Engineer: An arginine stands where a short loop runs into a helix on our target, a helix-turn-helix DNA binding domain protein from unclassified Caudoviricetes. The binder is an antibody Fv, numbered sequentially along each chain.

Target: MTNPSMGRAGGIDKKRPSVQFAGMDDKKLLDEITTYCGASGMKPSTLGLKALGNSRFVDRLKRRIDKSEEDAATVRAFMRDNPPAPRPTTRRRK

Starting binder: VH: EVQLQQSGPELVKPGASVKMSCKASGYTFTKYNMHWVKQKPGQGLEWIGFINPQTGYIKYNEKFKGKATLTSDKSSSTAYMELSSLTSKDSAVYYCARLDDDTAGLAYWGQGTTLTVSS VL: DVLMTQTPLSLPVSLGDQASISCRSSQSLVMSDGDTYLEWYLQKPGQSPKLLIYKASNRASGVPDRFSGSGSGTDFTLKISRVEAEDLGVYYCFQLYDLPYTFGGGTKLEIK

Co-folded model of the target and the binder:
Amino acid sequence: MTNPSMGRAGGIDKKRPSVQFAGMDDKKLLDEITTYCGASGMKPSTLGLKALGNSRFVDRLKRRIDKSEEDAATVRAFMRDNPPAPRPTTRRRK
Amino acid sequence: EVQLQQSGPELVKPGASVKMSCKASGYTFTKYNMHWVKQKPGQGLEWIGFINPQTGYIKYNEKFKGKATLTSDKSSSTAYMELSSLTSKDSAVYYCARLDDDTAGLAYWGQGTTLTVSS
Amino acid sequence: DVLMTQTPLSLPVSLGDQASISCRSSQSLVMSDGDTYLEWYLQKPGQSPKLLIYKASNRASGVPDRFSGSGSGTDFTLKISRVEAEDLGVYYCFQLYDLPYTFGGGTKLEIK
């Protein structure tokens, strides 16, 4: 939830809270919105416009969730493909 | 019925400030954002921003940040816009407007407040 | 910012003519939920703007069926099948797709 209010130079949303926790809160909100819109018949864009004056709110929420999942997949792939080098042991000592 | 009644015309000198009002009736004031729109004489319309009267949340068109200040008073069902450091470029008709539930379009408009900035 | 470009700036007509007004946006106005946030307004002299068309093609309450909106994506058209004297004024397109919300420059519908 934190991050993104930084100015320029790649945005203020520089990473660093756990991607897992951010995605979980956003996914929970999207679930709630989906349920509300299903029950009310209101389109998600209308909900964003009425509640926040921002008709793109839900679309941007979805995009944020997708980006977080993509970033998580990329980081996991890097770690899998670049395992830590074994640290030197002191086998000469014993 | 939904009505938005705006304050009367203003004639002011450059450098002054003016605060105009938009009194709402016929609906629950705090349930809807109030939008503001500028129209220069004989020219087009510009969206200024909105205020959420329930929460006080405000969004400005960047072009109007520092020029316009939006406030509201729940107890009088009135939205306000203050314009500061007035110049002749601020001479315009200013409208308040509200979205309609069914269309999500600006279906309700005030009659407009004419601001003339003259030395 | 989404730029809204209207053409023509002035449209002279005779009463009873068909009229067609174009609005082009600098980016698509279609949401993932299918709604297109393009509106048309008419402003008669000395009056506030009046909503005519919302979500590109739907007539607002009380708007005669001689008005029709069409288009999607970035290209939009307002048509008036038989112009009447009460239709004269300035027409604006308006997008509620992305902040800051923006109007087109207007098209003045006037008598030849």

Analyst: That is the target's R56, in a site running from K43 to R60. None of these binders has been made or assayed, so structures and outcomes alike are predictions.

Engineer: Would swapping the starting design for VL Y37F + VL Y101H improve our hit?

Analyst: Yes, a predicted improvement, and it becomes the incumbent. In CDR-L1, F37 gives up tyrosine's hydrogen bonds to the target's S45 and T46, keeps its packing and reaches L49. In CDR-L3, H101 retains the bond to the target's G53 backbone but leaves L49 and S55. VH Y57 also settles against target L52. Better nonpolar packing may outweigh the lost bonds, though neither substitution is tested alone.

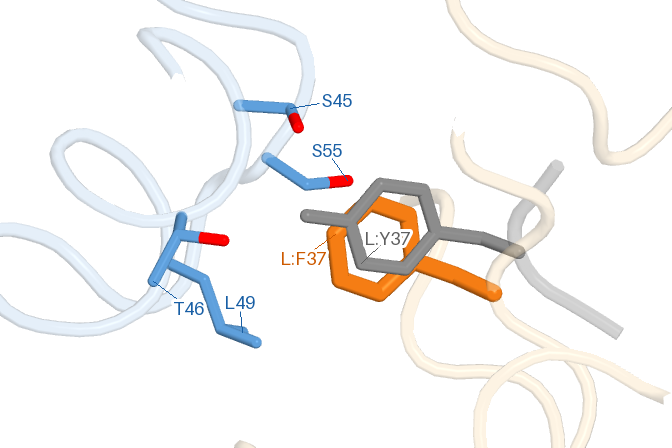
VL Y37F beside the target's S45, T46, L49 and S55, with the old side chain gray, the new one orange and target residues blue. Each close-up shows one of several predicted models, with close polar atoms joined by dashes; some don't hold up in repeat predictions, and the text doesn't count them.

Engineer: I'm deciding whether to order VH Y57M + VL S32G. Does it bind better or worse than the incumbent?

Analyst: Neither; predicted binding is about the same, so the incumbent stays. Methionine in CDR-H2 covers the target's L52 as tyrosine does. Glycine loses serine's side-chain hydrogen bond to target D59 but keeps the backbone one, which may be enough.

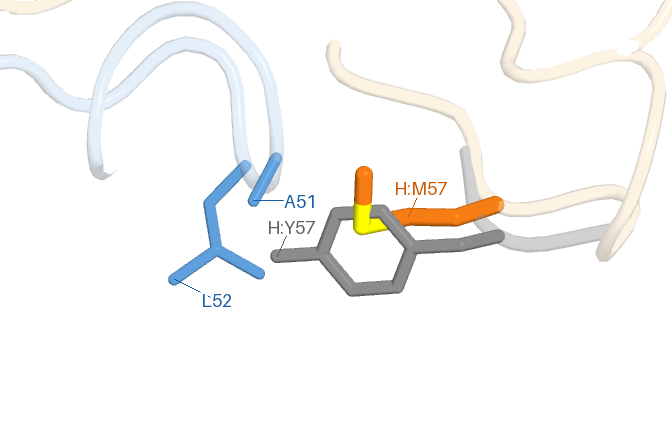
VH Y57M near the target's A51 and L52.

Engineer: My colleague thinks VL D98N + VL L99P binds more poorly than the incumbent. Is that true?

Analyst: Yes, it is predicted to bind more weakly, and we set it aside. In CDR-L3, D98 forms salt bridges with the target's R56 and R60, whereas neutral asparagine only lies against R56 and hydrogen-bonds to R60. Proline keeps leucine's contact with target N54 but loses G53. The missing charge is a plausible cause, though proline may contribute.

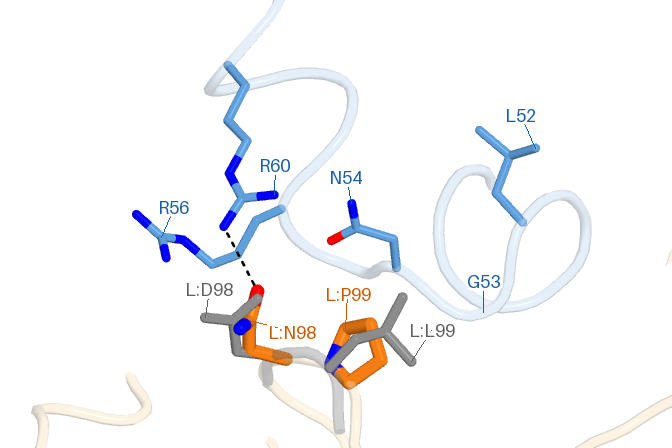
VL D98N + VL L99P with the target's L52, G53, N54, R56 and R60.

Engineer: Tell me whether VH F50S + VH L99S gains or loses affinity.

Analyst: It loses predicted affinity. VH F50 rests on the target's L52 and G53, and VH L99 on L49, while neither serine makes lasting contact. VH A104 picks up L49, but VL L99 and H101 let go of G53. Serine is probably too small and polar to cover this patch.

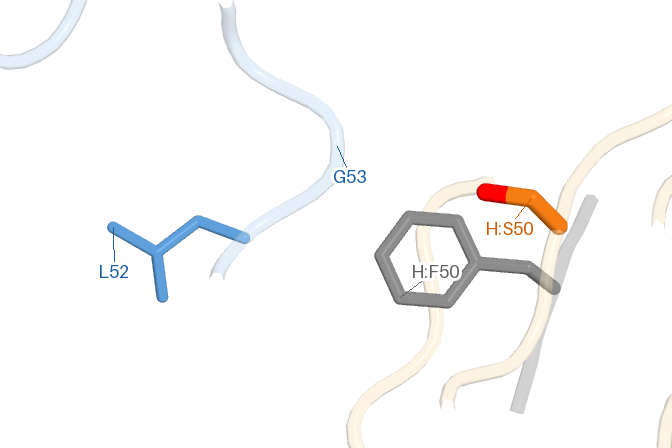
VH F50S opposite the target's L52 and G53.

Engineer: Assess whether VL L99H + VL H101S damages binding.

Analyst: It does; modelled binding suffers. The leucine's packing on the target's G53 and N54 disappears, as does the histidine's hydrogen bond to the G53 backbone. Neither replacement engages the target steadily, which suggests that this grip on the loop matters.

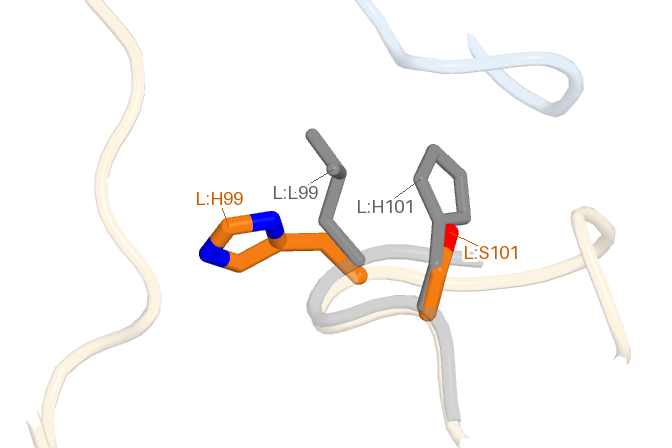
VL L99H + VL H101S, with the old binder laid onto the new pose and no target residue close enough to draw.

Engineer: Is VL D98R likely to make the binder stickier?

Analyst: No, it is expected to be less sticky. The salt bridges to the target's R56 and R60 give way to a positive charge close to R56. This lone substitution supports the idea that the arginines want an acidic partner.

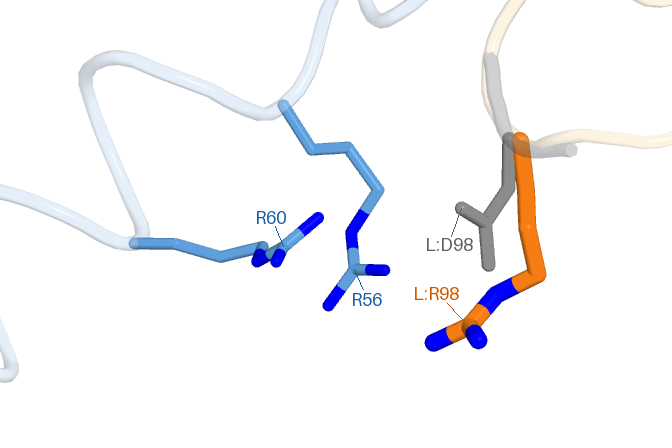
VL D98R facing the target's R56 and R60.

Engineer: Would replacing the incumbent with VL S32Y be an improvement?

Analyst: No, a predicted setback. Tyrosine spreads over the target's P44, S45 and D59 and bonds to the S45 backbone, but serine's hydrogen bonds to D59 vanish. VH L99 also comes off target L49. Since the glycine variant keeps the backbone bond and holds level, a small residue seems to fit best.

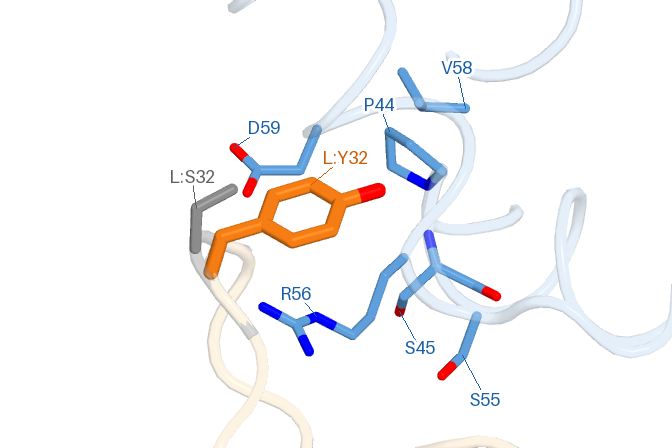
VL S32Y among the target's P44, S45, S55, R56, V58 and D59.

Engineer: If I order VL Y97F, should I expect better or worse binding?

Analyst: Neither; expect about the same, so it isn't carried forward. Removing the hydroxyl costs a hydrogen bond to the target's R56, but the ring still lies against that arginine and the backbone still bonds to S55. The hydroxyl looks dispensable.

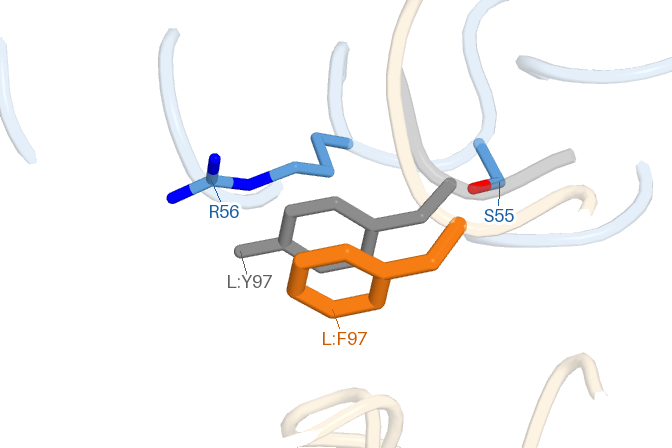
VL Y97F beside the target's S55 and R56.

Engineer: Is VL D35W a poorer binder than the incumbent, as my colleague thinks?

Analyst: Yes, the prediction agrees. Tryptophan still touches the target's K43 but cannot form aspartate's salt bridge, and nearby VL D33 loses its packing on target P44. Either the missing charge or the added bulk could be responsible.

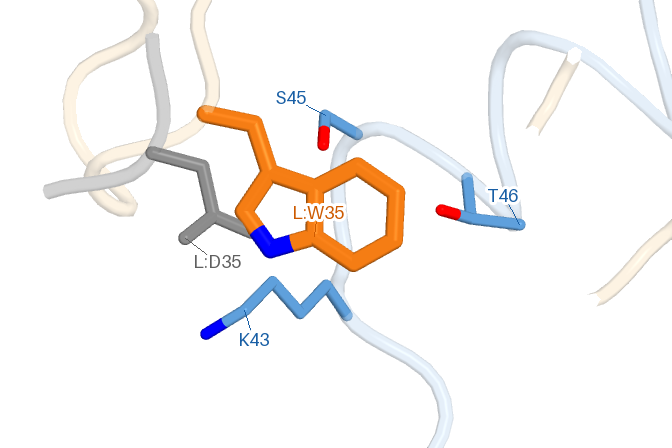
VL D35W near the target's K43, S45 and T46.

Engineer: Does VL M31K + VL D35W gain or lose affinity?

Analyst: It loses a great deal of predicted affinity, more than the tryptophan variant alone. Lysine keeps methionine's contacts with the target's S45 and S55 and gains a salt bridge to D59, but no longer packs on R56. The K43 salt bridge is again absent, and VL D33 loses its backbone bond to K43. A positive charge so near R56 may cost more than the new pairing returns.

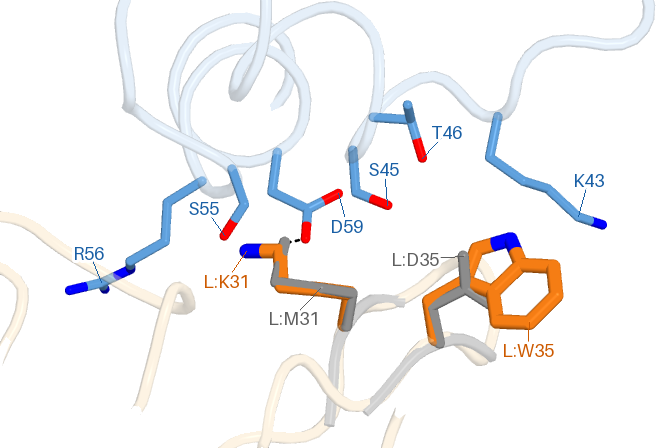
VL M31K + VL D35W with the target's K43, S45, T46, S55, R56 and D59.

Engineer: Assess whether VH N33D + VL L96F harms binding.

Analyst: It doesn't; computed binding is stable, and the incumbent stays. In CDR-H1, asparagine's hydrogen bond to the target's K50 backbone goes, and aspartate only grazes L49 and K50. Phenylalanine preserves leucine's packing on target L49 and its backbone bond to S55. Small opposing effects could be hidden in the pair.

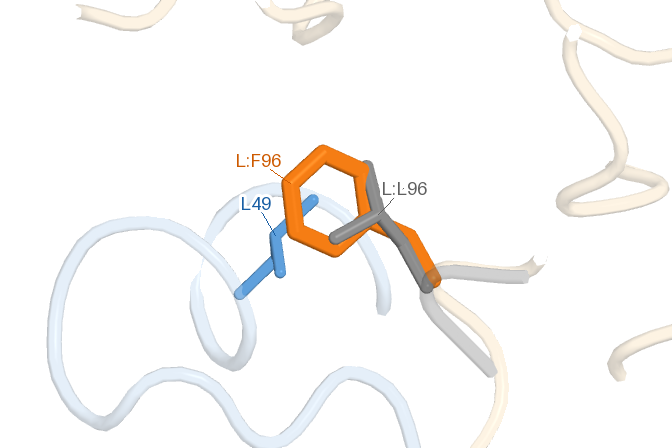
VL L96F against the target's L49.

Engineer: Is VH L99Y likely to make it stickier?

Analyst: No, predicted binding is unchanged, so we keep leucine. Tyrosine in CDR-H3 still covers the target's L49 and extends to K50. There appears to be room for a ring, but no reward for the extra contact.

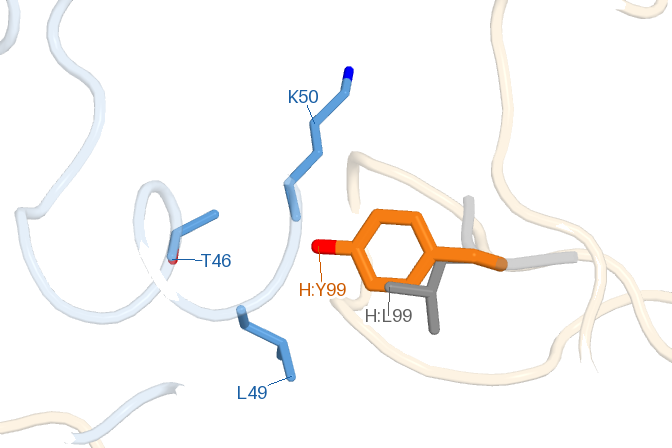
VH L99Y beside the target's T46, L49 and K50.

Engineer: Would switching to VH N33M + VL D98Y improve our hit?

Analyst: No, it is a large predicted setback. The substitutions remove the asparagine that bonds to the target's K50 backbone and the aspartate that pairs with R56 and R60. No reliable bound arrangement emerges, so I can't describe new contacts. Every variant so far lacking VL D98 fares worse, but the methionine may share the blame.

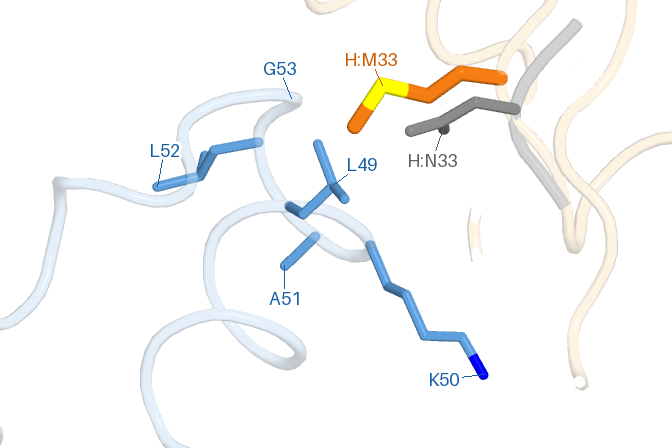
VH N33M with the target's L49, K50, A51, L52 and G53.

Engineer: I'm weighing an order for VL M31L. Does it bind better or worse?

Analyst: Better; predicted binding improves, and it becomes the incumbent. Leucine touches the same target residues as methionine, S45, S55 and R56, while VL L99 loses contact with N54. The contacts don't explain the gain, although a less flexible nonpolar side chain may pay less to settle in place.

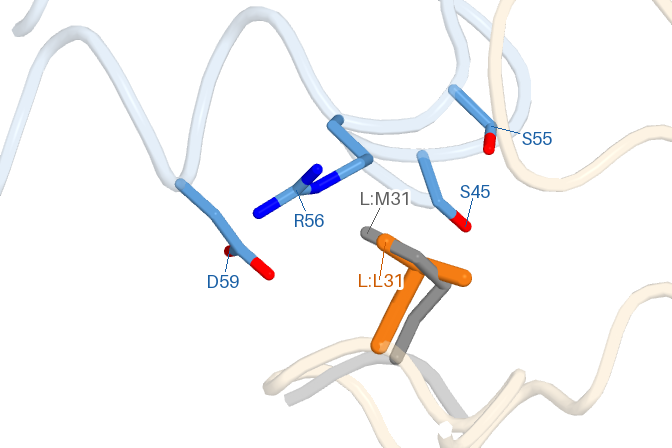
VL M31L among the target's S45, S55, R56 and D59.

Engineer: My colleague thinks VH G105A + VL D35N binds more poorly than the incumbent. What is your opinion?

Analyst: It is predicted to bind more strongly, and it takes over as the incumbent. Asparagine trades the salt bridge with the target's K43 for hydrogen bonds to S45 and T46. That suggests tryptophan's trouble here is bulk or poor hydrogen bonding more than lost charge. VH 105 makes no lasting target contact as glycine or alanine, but alanine could stiffen CDR-H3, so the credit can't be divided.

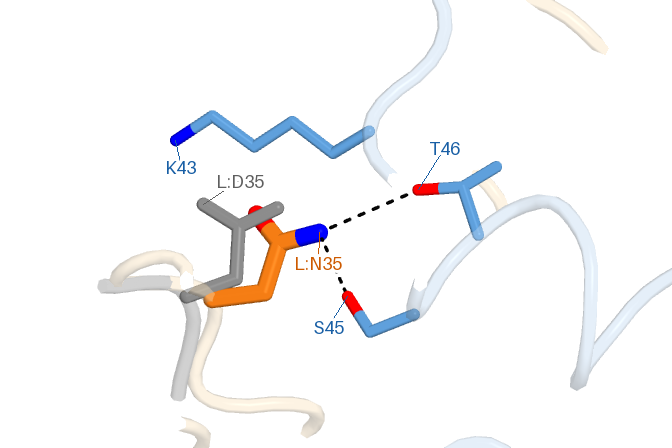
VL D35N near the target's K43, S45 and T46.

Engineer: Tell me whether VL L96Y gains or loses affinity.

Analyst: It loses predicted affinity, and the incumbent stays. Tyrosine keeps leucine's packing on the target's L49 and adds a backbone bond to S55, while VH D101 gains a backbone bond to K50 and VL L99 regains N54. However, VH L99 comes off L49. Phenylalanine is tolerated in an earlier pairing, so the hydroxyl may be the difficulty, though the contacts don't settle it.

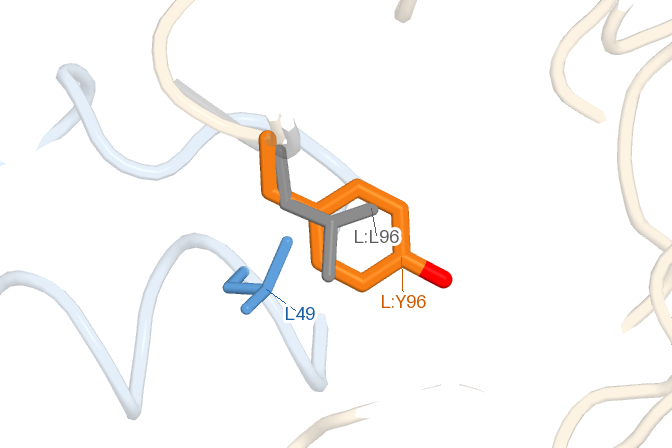
VL L96Y against the target's L49.

Engineer: Which design comes out best overall?

Analyst: The one carrying VH G105A + VL M31L + VL D35N + VL Y37F + VL Y101H. Its predicted binding is far better than the starting design's, and its interface is modelled with confidence.

Final binder: VH: EVQLQQSGPELVKPGASVKMSCKASGYTFTKYNMHWVKQKPGQGLEWIGFINPQTGYIKYNEKFKGKATLTSDKSSSTAYMELSSLTSKDSAVYYCARLDDDTAALAYWGQGTTLTVSS VL: DVLMTQTPLSLPVSLGDQASISCRSSQSLVLSDGNTFLEWYLQKPGQSPKLLIYKASNRASGVPDRFSGSGSGTDFTLKISRVEAEDLGVYYCFQLYDLPHTFGGGTKLEIK

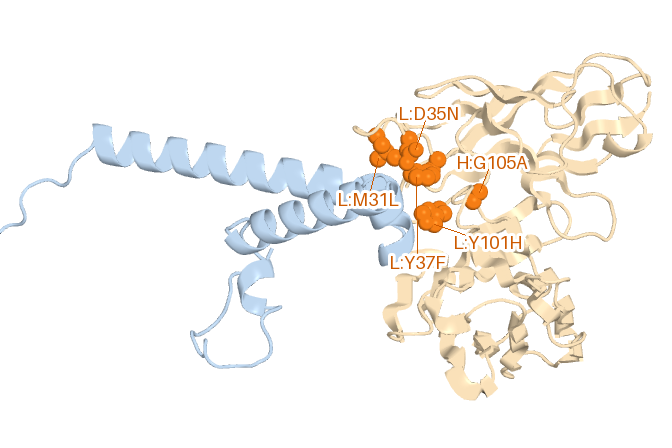
The whole final complex, with the target pale blue, the binder pale orange and side chains that differ from the start as orange spheres.

Engineer: What does this target want from a binder?

Analyst: The predictions favor an acid at VL 98 for the target's R56 and R60, with an aromatic ring at VL 97 and leucine at VL 31 against R56. They favor hydrophobic cover for the target's L49, L52 and G53, supplied by VH F50, Y57 and L99 and VL F37, L96 and L99. Polar groups complete the fit: VL H101 bonds to the target's G53 backbone, VL S32 to D59, VL D33 and N35 around S45, and VH D101 pairs with K50.

They disfavor positive charge near R56, large rings at VL 32 or 35, tyrosine at VL 96, and shrinking the side chains that cover the hydrophobic patch or grip the G53 loop.